User: The target is a copper chaperone from Phnomibacter. The site mixes acidic side chains with a lysine, a tyrosine and exposed backbone, so an antibody Fv has to match charges while also fitting closely against helices and loops.

Target: MKVLYSFLVLLLMTTAAQAQQPKQQRAEIKVPQATCEPCKQIIEQMAPKYVDGLIKINVIFKRGVVQVTWYPDRTNLEEIKTAIANAGFDADDVTANPDTYKKLPACCKKPEATPSPK

Starting Fv: VH: EVQLVESGGGLVQPGGSLRLSCAASGFTNRILAMSWVRQAPGKGLEWVATIRLSNGSTYYLDSVKGRFTISRDSSKNTLYLQMNSLRAEDTAVYYCAPLGLSPFDYWGQGTLVTVSS VL: DIQMTQSPSSLSASVGDRVTITCKASQNVRYRLAWYQQKPGKAPKTLIYLAELLNTGVPSRFSGSGSGTDFTLTISSLQPEDFATYFCLQFRSTPYTFGQGTKVEIK

Predicted structure:
């Protein structure tokens, strides 16, 4: 009786531990504006505020990419890209929020793609 | 330019049905979801239903679950709200509104649904 | 469900006044809160989203602050065109819920 109870308790502990490990997903997002240390700081500070379920965000400004890790039951890649866009940065196919873009430091703004009209 | 045009409102008796439509165009960024929001005359705003565009998941206000169905036709960029078993408290202006960079950044003109005997 | 409670329900103010409207959530909504302005007979207009971001075309006298459960909309110097009803919205989880509204009237 006591031996059987001990094996049952051990079995329950091992199954509970396995069931408590949530799945994670990772991606790399192209953020060509992320070219200087101030851009890294802004993205890593602002984007986590705007999305739930983000585990890790790391800007590699030398490559213009953002590495992200998240819980897929709480968010998805499109919401994470949207959060980076709301920080003022193009994120893959998502265009930056123009209001936050205007407030970025100069090193975080796009090079002139077309001349400004007079 | 973003354009949202709601249609299909009207006068209907309690227990009746209406189908609302929202024609949407002109978005430059990806939209995460489309929603219906309503406002009874002289009252505040009330979220009704949302459909997520990535996977088609639907969400409803409790008081409309089982009576209302949100859907979309992606080939026509059209959002629908099928409203069955209508009640007097469903009387409102119904707006369609996207969720993208911000929630409900654009609102149509609304379509009036009146449920009255 | 997350309930949103606005305070005050109405207020009277003069042009040039600083106006503060608060919104309290019954549960943590982090930064997923927005503010809308609505004038009679019109669709709502987005002022602030993600608690703090000013929408395109909204005058800089409008600002939003807060996170979690307590949020504030501030109009630094009220203008004649600002007399309207203001709503907060939480959009962290469905059902998405609006506050009951705050009517700002001329004194």
């Amino acid at each position: 009786m006591k031996v059987l109870y001990s094996f049952l308790v051990l079995l329950l502990m091992t199954t509970a531990a396995q069931a408590q490990q949530p799945k994670q997903q990772r991606a790399e997002i192209k953020v060509p504006q992320a070219t200087c240390e101030p851009c890294k700081q802004i993205i890593e500070q602002m984007a986590p505020k705007y999305v739930d379920g983000l585990i890790k965000i790391n800007v590699i400004f030398k490559r213009g990419v953002v590495q992200v890790t998240w819980y897929p039951d709480r968010t998805n890649l499109e919401e994470i890209k949207t959060a980076i866009a709301n920080a003022g940065f193009d994120a893959d196919d998502v265009t930056a929020n123009p209001d936050t873009y205007k407030k970025l430091p100069a090193c975080c703004k796009k090079p002139e793609a077309t001349p400004s009209p007079k | 330019e973003v354009q949202l045009v709601e249609s299909g409102g009207g006068l209907v008796q309690p227990g009746g049905s209406l189908r609302l439509s929202c024609a949407a165009s002109g978005f430059t960024n990806r939209i995460l979801a489309m929603s219906w929001v309503r406002q009874a005359p002289g009252k505040g705003l009330e979220w009704v239903a949302t459909i997520r565009l990535s996977n088609g998941s639907t969400y409803y206000l409790d008081s409309v679950k089982g009576r209302f169905t949100i859907s979309r036709d992606s080939s026509k960029n059209t959002l629908y709200l099928q409203m069955n078993s209508l009640r007097a408290e469903d009387t409102a202006v119904y707006y369609c509104a996207p969720l993208g960079l911000s929630p409900f950044d654009y609102w149509g003109q609304g379509t009036l649904v009146t449920v009255s005997s | 469900d997350i309930q949103m409670t606005q305070s005050p329900s109405s207020l009277s103010a003069s042009v040039g006044d600083r106006v503060t409207i608060t919104c309290k959530a019954s549960q943590n909504v982090r930064y997923r809160l927005a503010w809308y302005q609505q004038k009679p007979g019109k669709a709502p207009k987005t002022l602030i989203y993600l608690a703090e971001l000013l929408n395109t075309g909204v005058p800089s006298r409008f600002s939003g602050s807060g996170s979690g459960t307590d949020f504030t909309l501030t109009i630094s110097s009220l203008q004649p065109e600002d007399f309207a009803t203001y709503f907060c919205l939480q959009f962290r989880s469905t059902p998405y819920t609006f506050g009951q509204g705050t009517k700002v009237e001329i004194k």

Model: The effects discussed here come from predicted structures and may not hold for real binding. Numbering is sequential along each chain, and residues without a VH or VL label are the target's. Each variant is compared with the incumbent, the best design so far.

User: VL R30 pairs with D52 and hydrogen-bonds to the backbone of P48 and V51, while VL R32 bonds to the Y50 backbone. Is VL R30A + VL R32Q a gain or a loss?

Model: A predicted loss. Glutamine keeps the Y50 bond, but alanine only rests against K49, and the salt bridge from VL E52 to K49 also goes. Losing VL R30's polar contacts may be the cost, though the changes aren't separated.

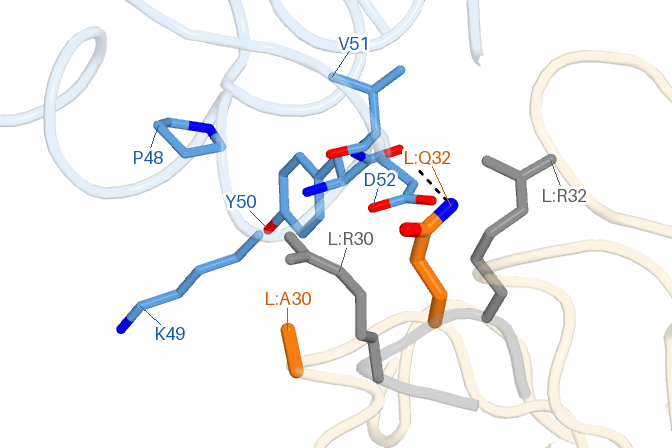
VL R30A + VL R32Q beside P48 through D52, with old side chains gray, new ones orange and target residues blue, as in all close-ups. These views use one predicted model apiece and draw its polar contacts as dashes; the description keeps to bonds found in a majority of the models.

User: VH R52 forms a salt bridge with E79, and VL R32 has that Y50 bond. Does VH R52T + VL R32G strengthen binding?

Model: No, predicted binding weakens. Neither replacement holds a steady contact, probably for lack of reach.

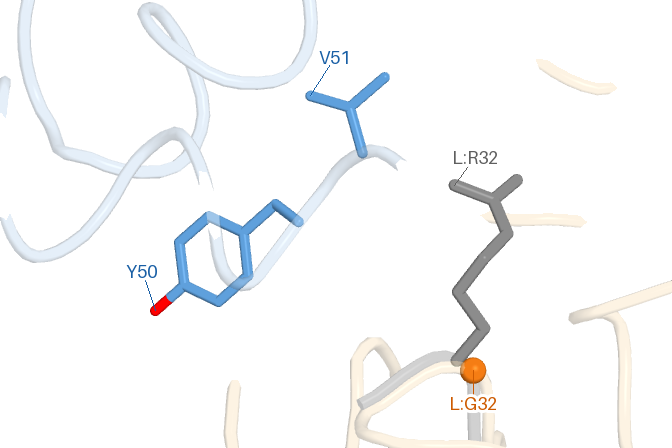
VL R32G near Y50 and V51.

User: VL R30 holds P48, V51 and D52, and VL L53 lies against T100. Is VL R30F + VL L53V deleterious?

Model: Yes, in the model. Both positions lose contact, the Fv shifts, and VH R30 lets go of E78. Phenylalanine cannot supply arginine's charge or hydrogen bonds, but valine may share the blame.

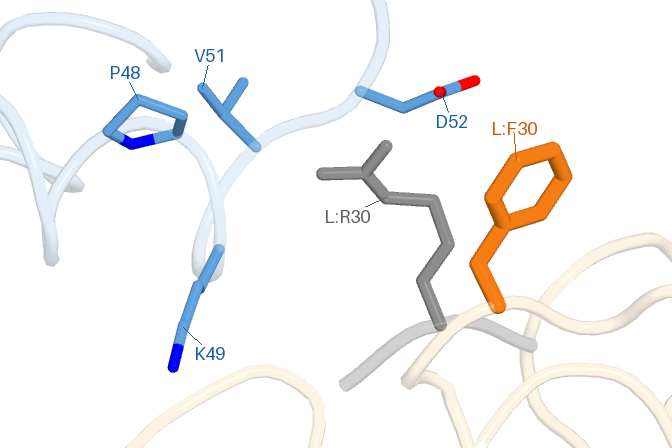
VL R30F with P48, K49, V51 and D52.

User: VL L54, in CDR-L2, only grazes D99. Which way does VL L54M move binding?

Model: Upward, by prediction, making this the incumbent. Methionine is just as peripheral, but framework residue VL Y49 gains a hydrogen bond to N86. The effect may be indirect, through how the loop settles.

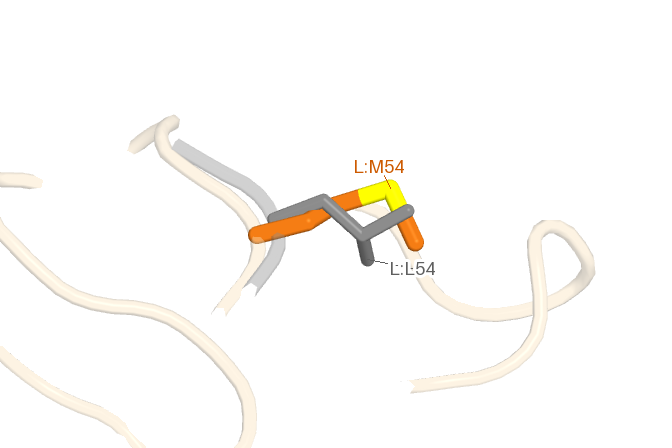
VL L54M, with no target residue near enough to draw.

User: Its neighbor VL N55 also scarcely reaches D99. Does VL N55Q sacrifice binding strength?

Model: No, computed strength improves, and the change is kept. The longer amide still only brushes D99, so the contacts don't explain why.

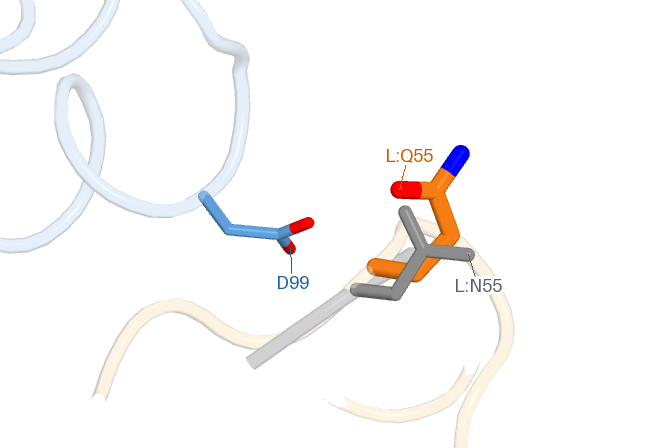
VL N55Q near D99.

User: VH L101 packs against N86 and N97 and bonds to N86 through its backbone. VL Y31 leans on K49. Is VH L101P + VL Y31H a gain or a loss?

Model: A loss, the model suggests. The backbone bond and K49 contact survive, but proline loses leucine's packing, and VL L50 comes away from N86. A looser fit there is plausible, although histidine could contribute.

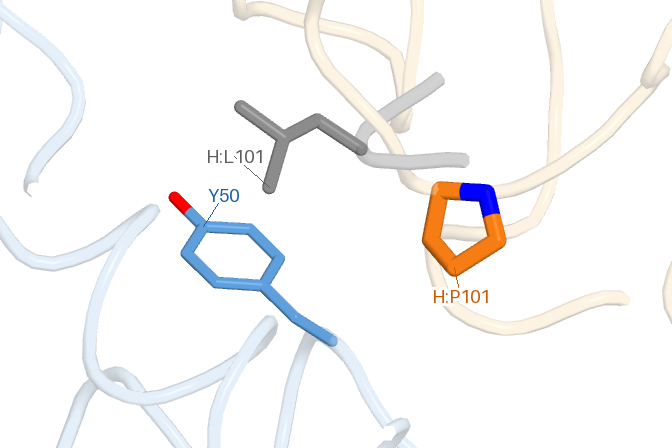
VH L101P near Y50, with the old binder laid onto the new pose.

User: VL R92 packs against D52 and forms a salt bridge with it. Does VL R92K strengthen binding?

Model: No, it is expected to weaken it. Lysine keeps the bridge without the packing, suggesting that arginine's broad, flat end offers something beyond charge.

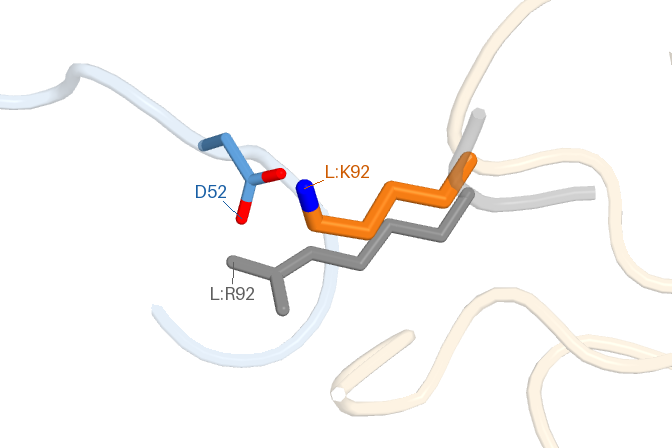
VL R92K beside D52.

User: Back to VL R32 and its bond to the Y50 backbone. Is VL R32N alone deleterious?

Model: Yes, it is predicted to be. Asparagine finds no steady partner and is probably too short to reach that backbone.

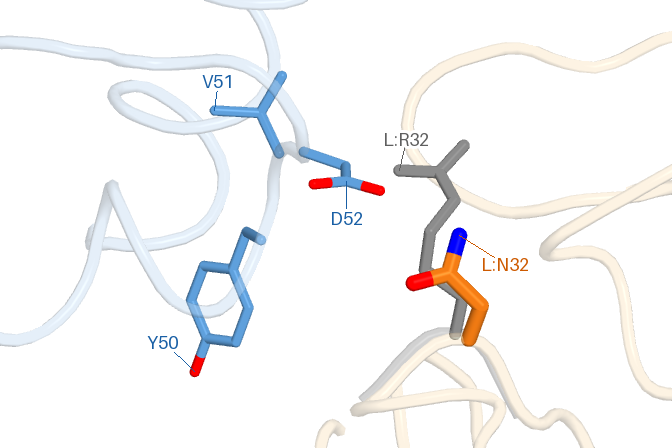
VL R32N with Y50, V51 and D52.

User: VL L50 nestles against Y50 and N86. In which direction does VL L50K take binding?

Model: Sharply downward in the prediction, which finds no reliable placement for the Fv. New contacts therefore can't be read, but a long, charged side chain may fit this snug spot poorly.

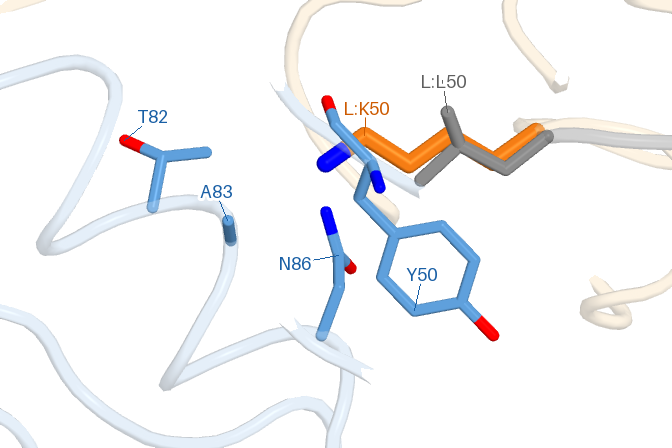
VL L50K laid onto the earlier design's pose, with Y50, T82, A83 and N86.

User: VH L32 rests on E78, E79 and T82. Does VH L32M sacrifice strength?

Model: No, modelled strength is about the same, and the incumbent stays. Methionine covers the same residues, so either greasy side chain seems adequate.

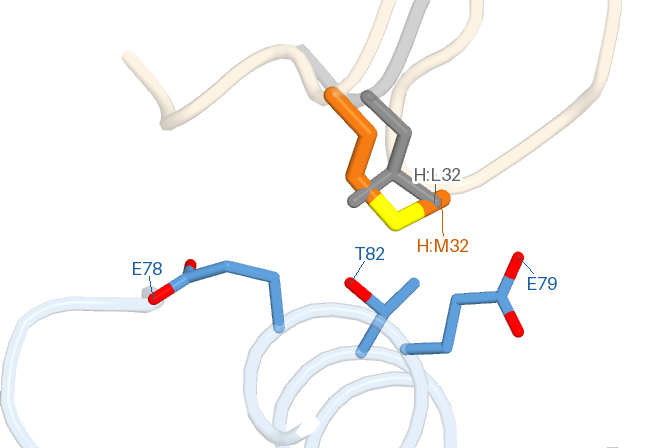
VH L32M against E78, E79 and T82.

User: Take VL L50 again, against Y50 and N86. Is VL L50I a gain or a loss?

Model: A large predicted loss. Isoleucine touches both, yet VL Y49 stops packing on N86 and VL E52 loses its bond to Y50. Branching nearer the backbone may disturb those neighbors. Together with lysine, this suggests that leucine's particular shape matters.

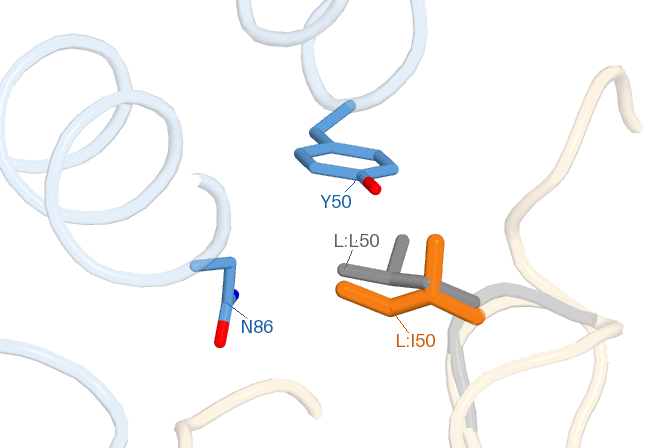
VL L50I beside Y50 and N86.

User: VH R52 pairs with E79, and VL T56 hydrogen-bonds to D99 through backbone and side chain. Does VH R52Y + VL T56R strengthen binding?

Model: Yes, predicted binding strengthens, and both changes enter the incumbent. Tyrosine packs on E79 and hydrogen-bonds to it, while VL R56 has no steady contact. VL R32 gains a salt bridge to E79, and VH R30 gains bonds to T82 and the E78 backbone. This network may outweigh the lost D99 bonds and some lost packing, but neither change can be credited alone.

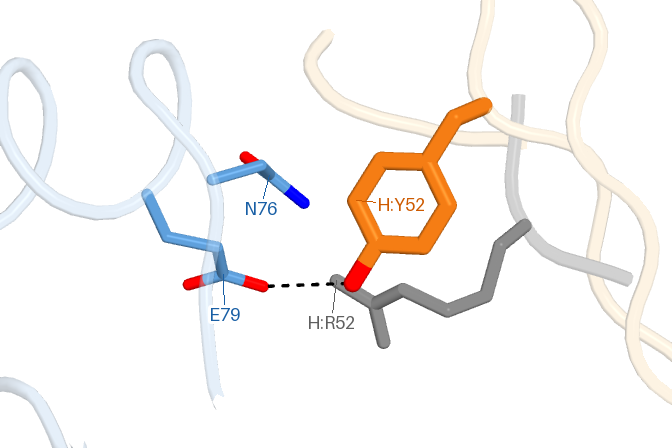
VH R52Y with N76 and E79.

User: VH R30 now holds E78, T82 and V94, and VL R32 links the Y50 backbone with E79. Is VH R30K + VL R32Y deleterious?

Model: Yes, strongly so in the model. Lysine pairs with E78 and D93 but drops the hydrogen bonds and sits near the positive K81. The new tyrosine contacts V51 and D52 instead of Y50 and E79, and VH Y52 loses E79 too. Dismantling the network around E78 and E79 is the likely cause.

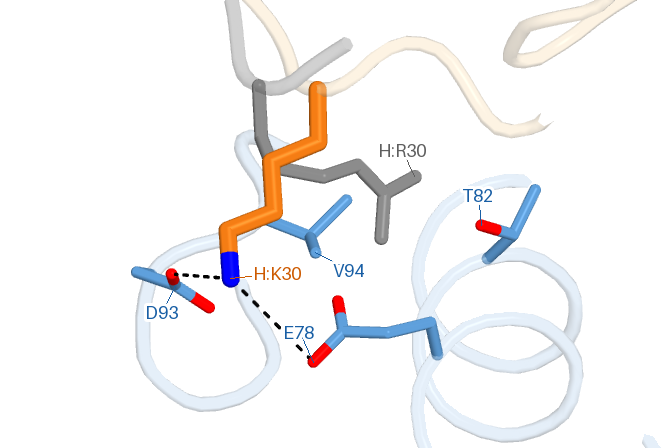
VH R30K with E78, T82, D93 and V94.

User: VL E52 forms a salt bridge with K49 and a hydrogen bond to Y50. Which way does VL E52D move binding?

Model: Neither way, by prediction, so the incumbent stands. The shorter aspartate loses both contacts, suggesting that they add little overall.

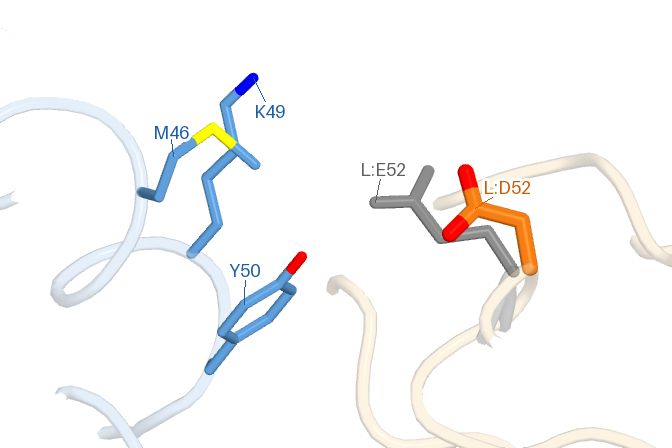
VL E52D with M46, K49 and Y50.

User: Which design comes out best, and what does this target want?

Model: The best carries VH R52Y + VL L54M + VL N55Q + VL T56R. Its predicted binding is far better than the start's, with a confidently modelled interface.

Final Fv: VH: EVQLVESGGGLVQPGGSLRLSCAASGFTNRILAMSWVRQAPGKGLEWVATIYLSNGSTYYLDSVKGRFTISRDSSKNTLYLQMNSLRAEDTAVYYCAPLGLSPFDYWGQGTLVTVSS VL: DIQMTQSPSSLSASVGDRVTITCKASQNVRYRLAWYQQKPGKAPKTLIYLAELMQRGVPSRFSGSGSGTDFTLTISSLQPEDFATYFCLQFRSTPYTFGQGTKVEIK

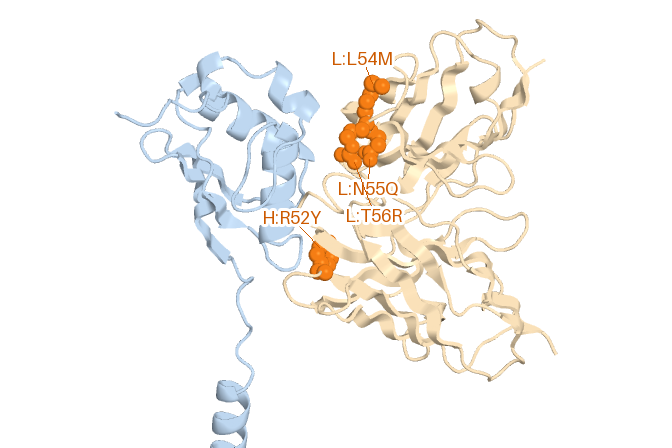
The final complex, target pale blue and binder pale orange, with side chains that differ from the start as orange spheres.

The predictions favor arginines that reach the target's acids and backbone: VL R92 at D52, VL R32 at Y50 and E79, and, on evidence from paired changes only, VL R30 at D52 and VH R30 at E78. They favor leucine at VL 50 against Y50 and N86, and probably at VH 101 against N97. Methionine at VL 54 and glutamine at VL 55 help from the margin, and VH Y52 at E79 is favored together with VL R56. VH 32 accepts leucine or methionine, and VL 52 either acid. The changes to avoid are shortening or neutralizing those contact arginines, assuming lysine can stand in for them, and altering the shape or charge of VL L50.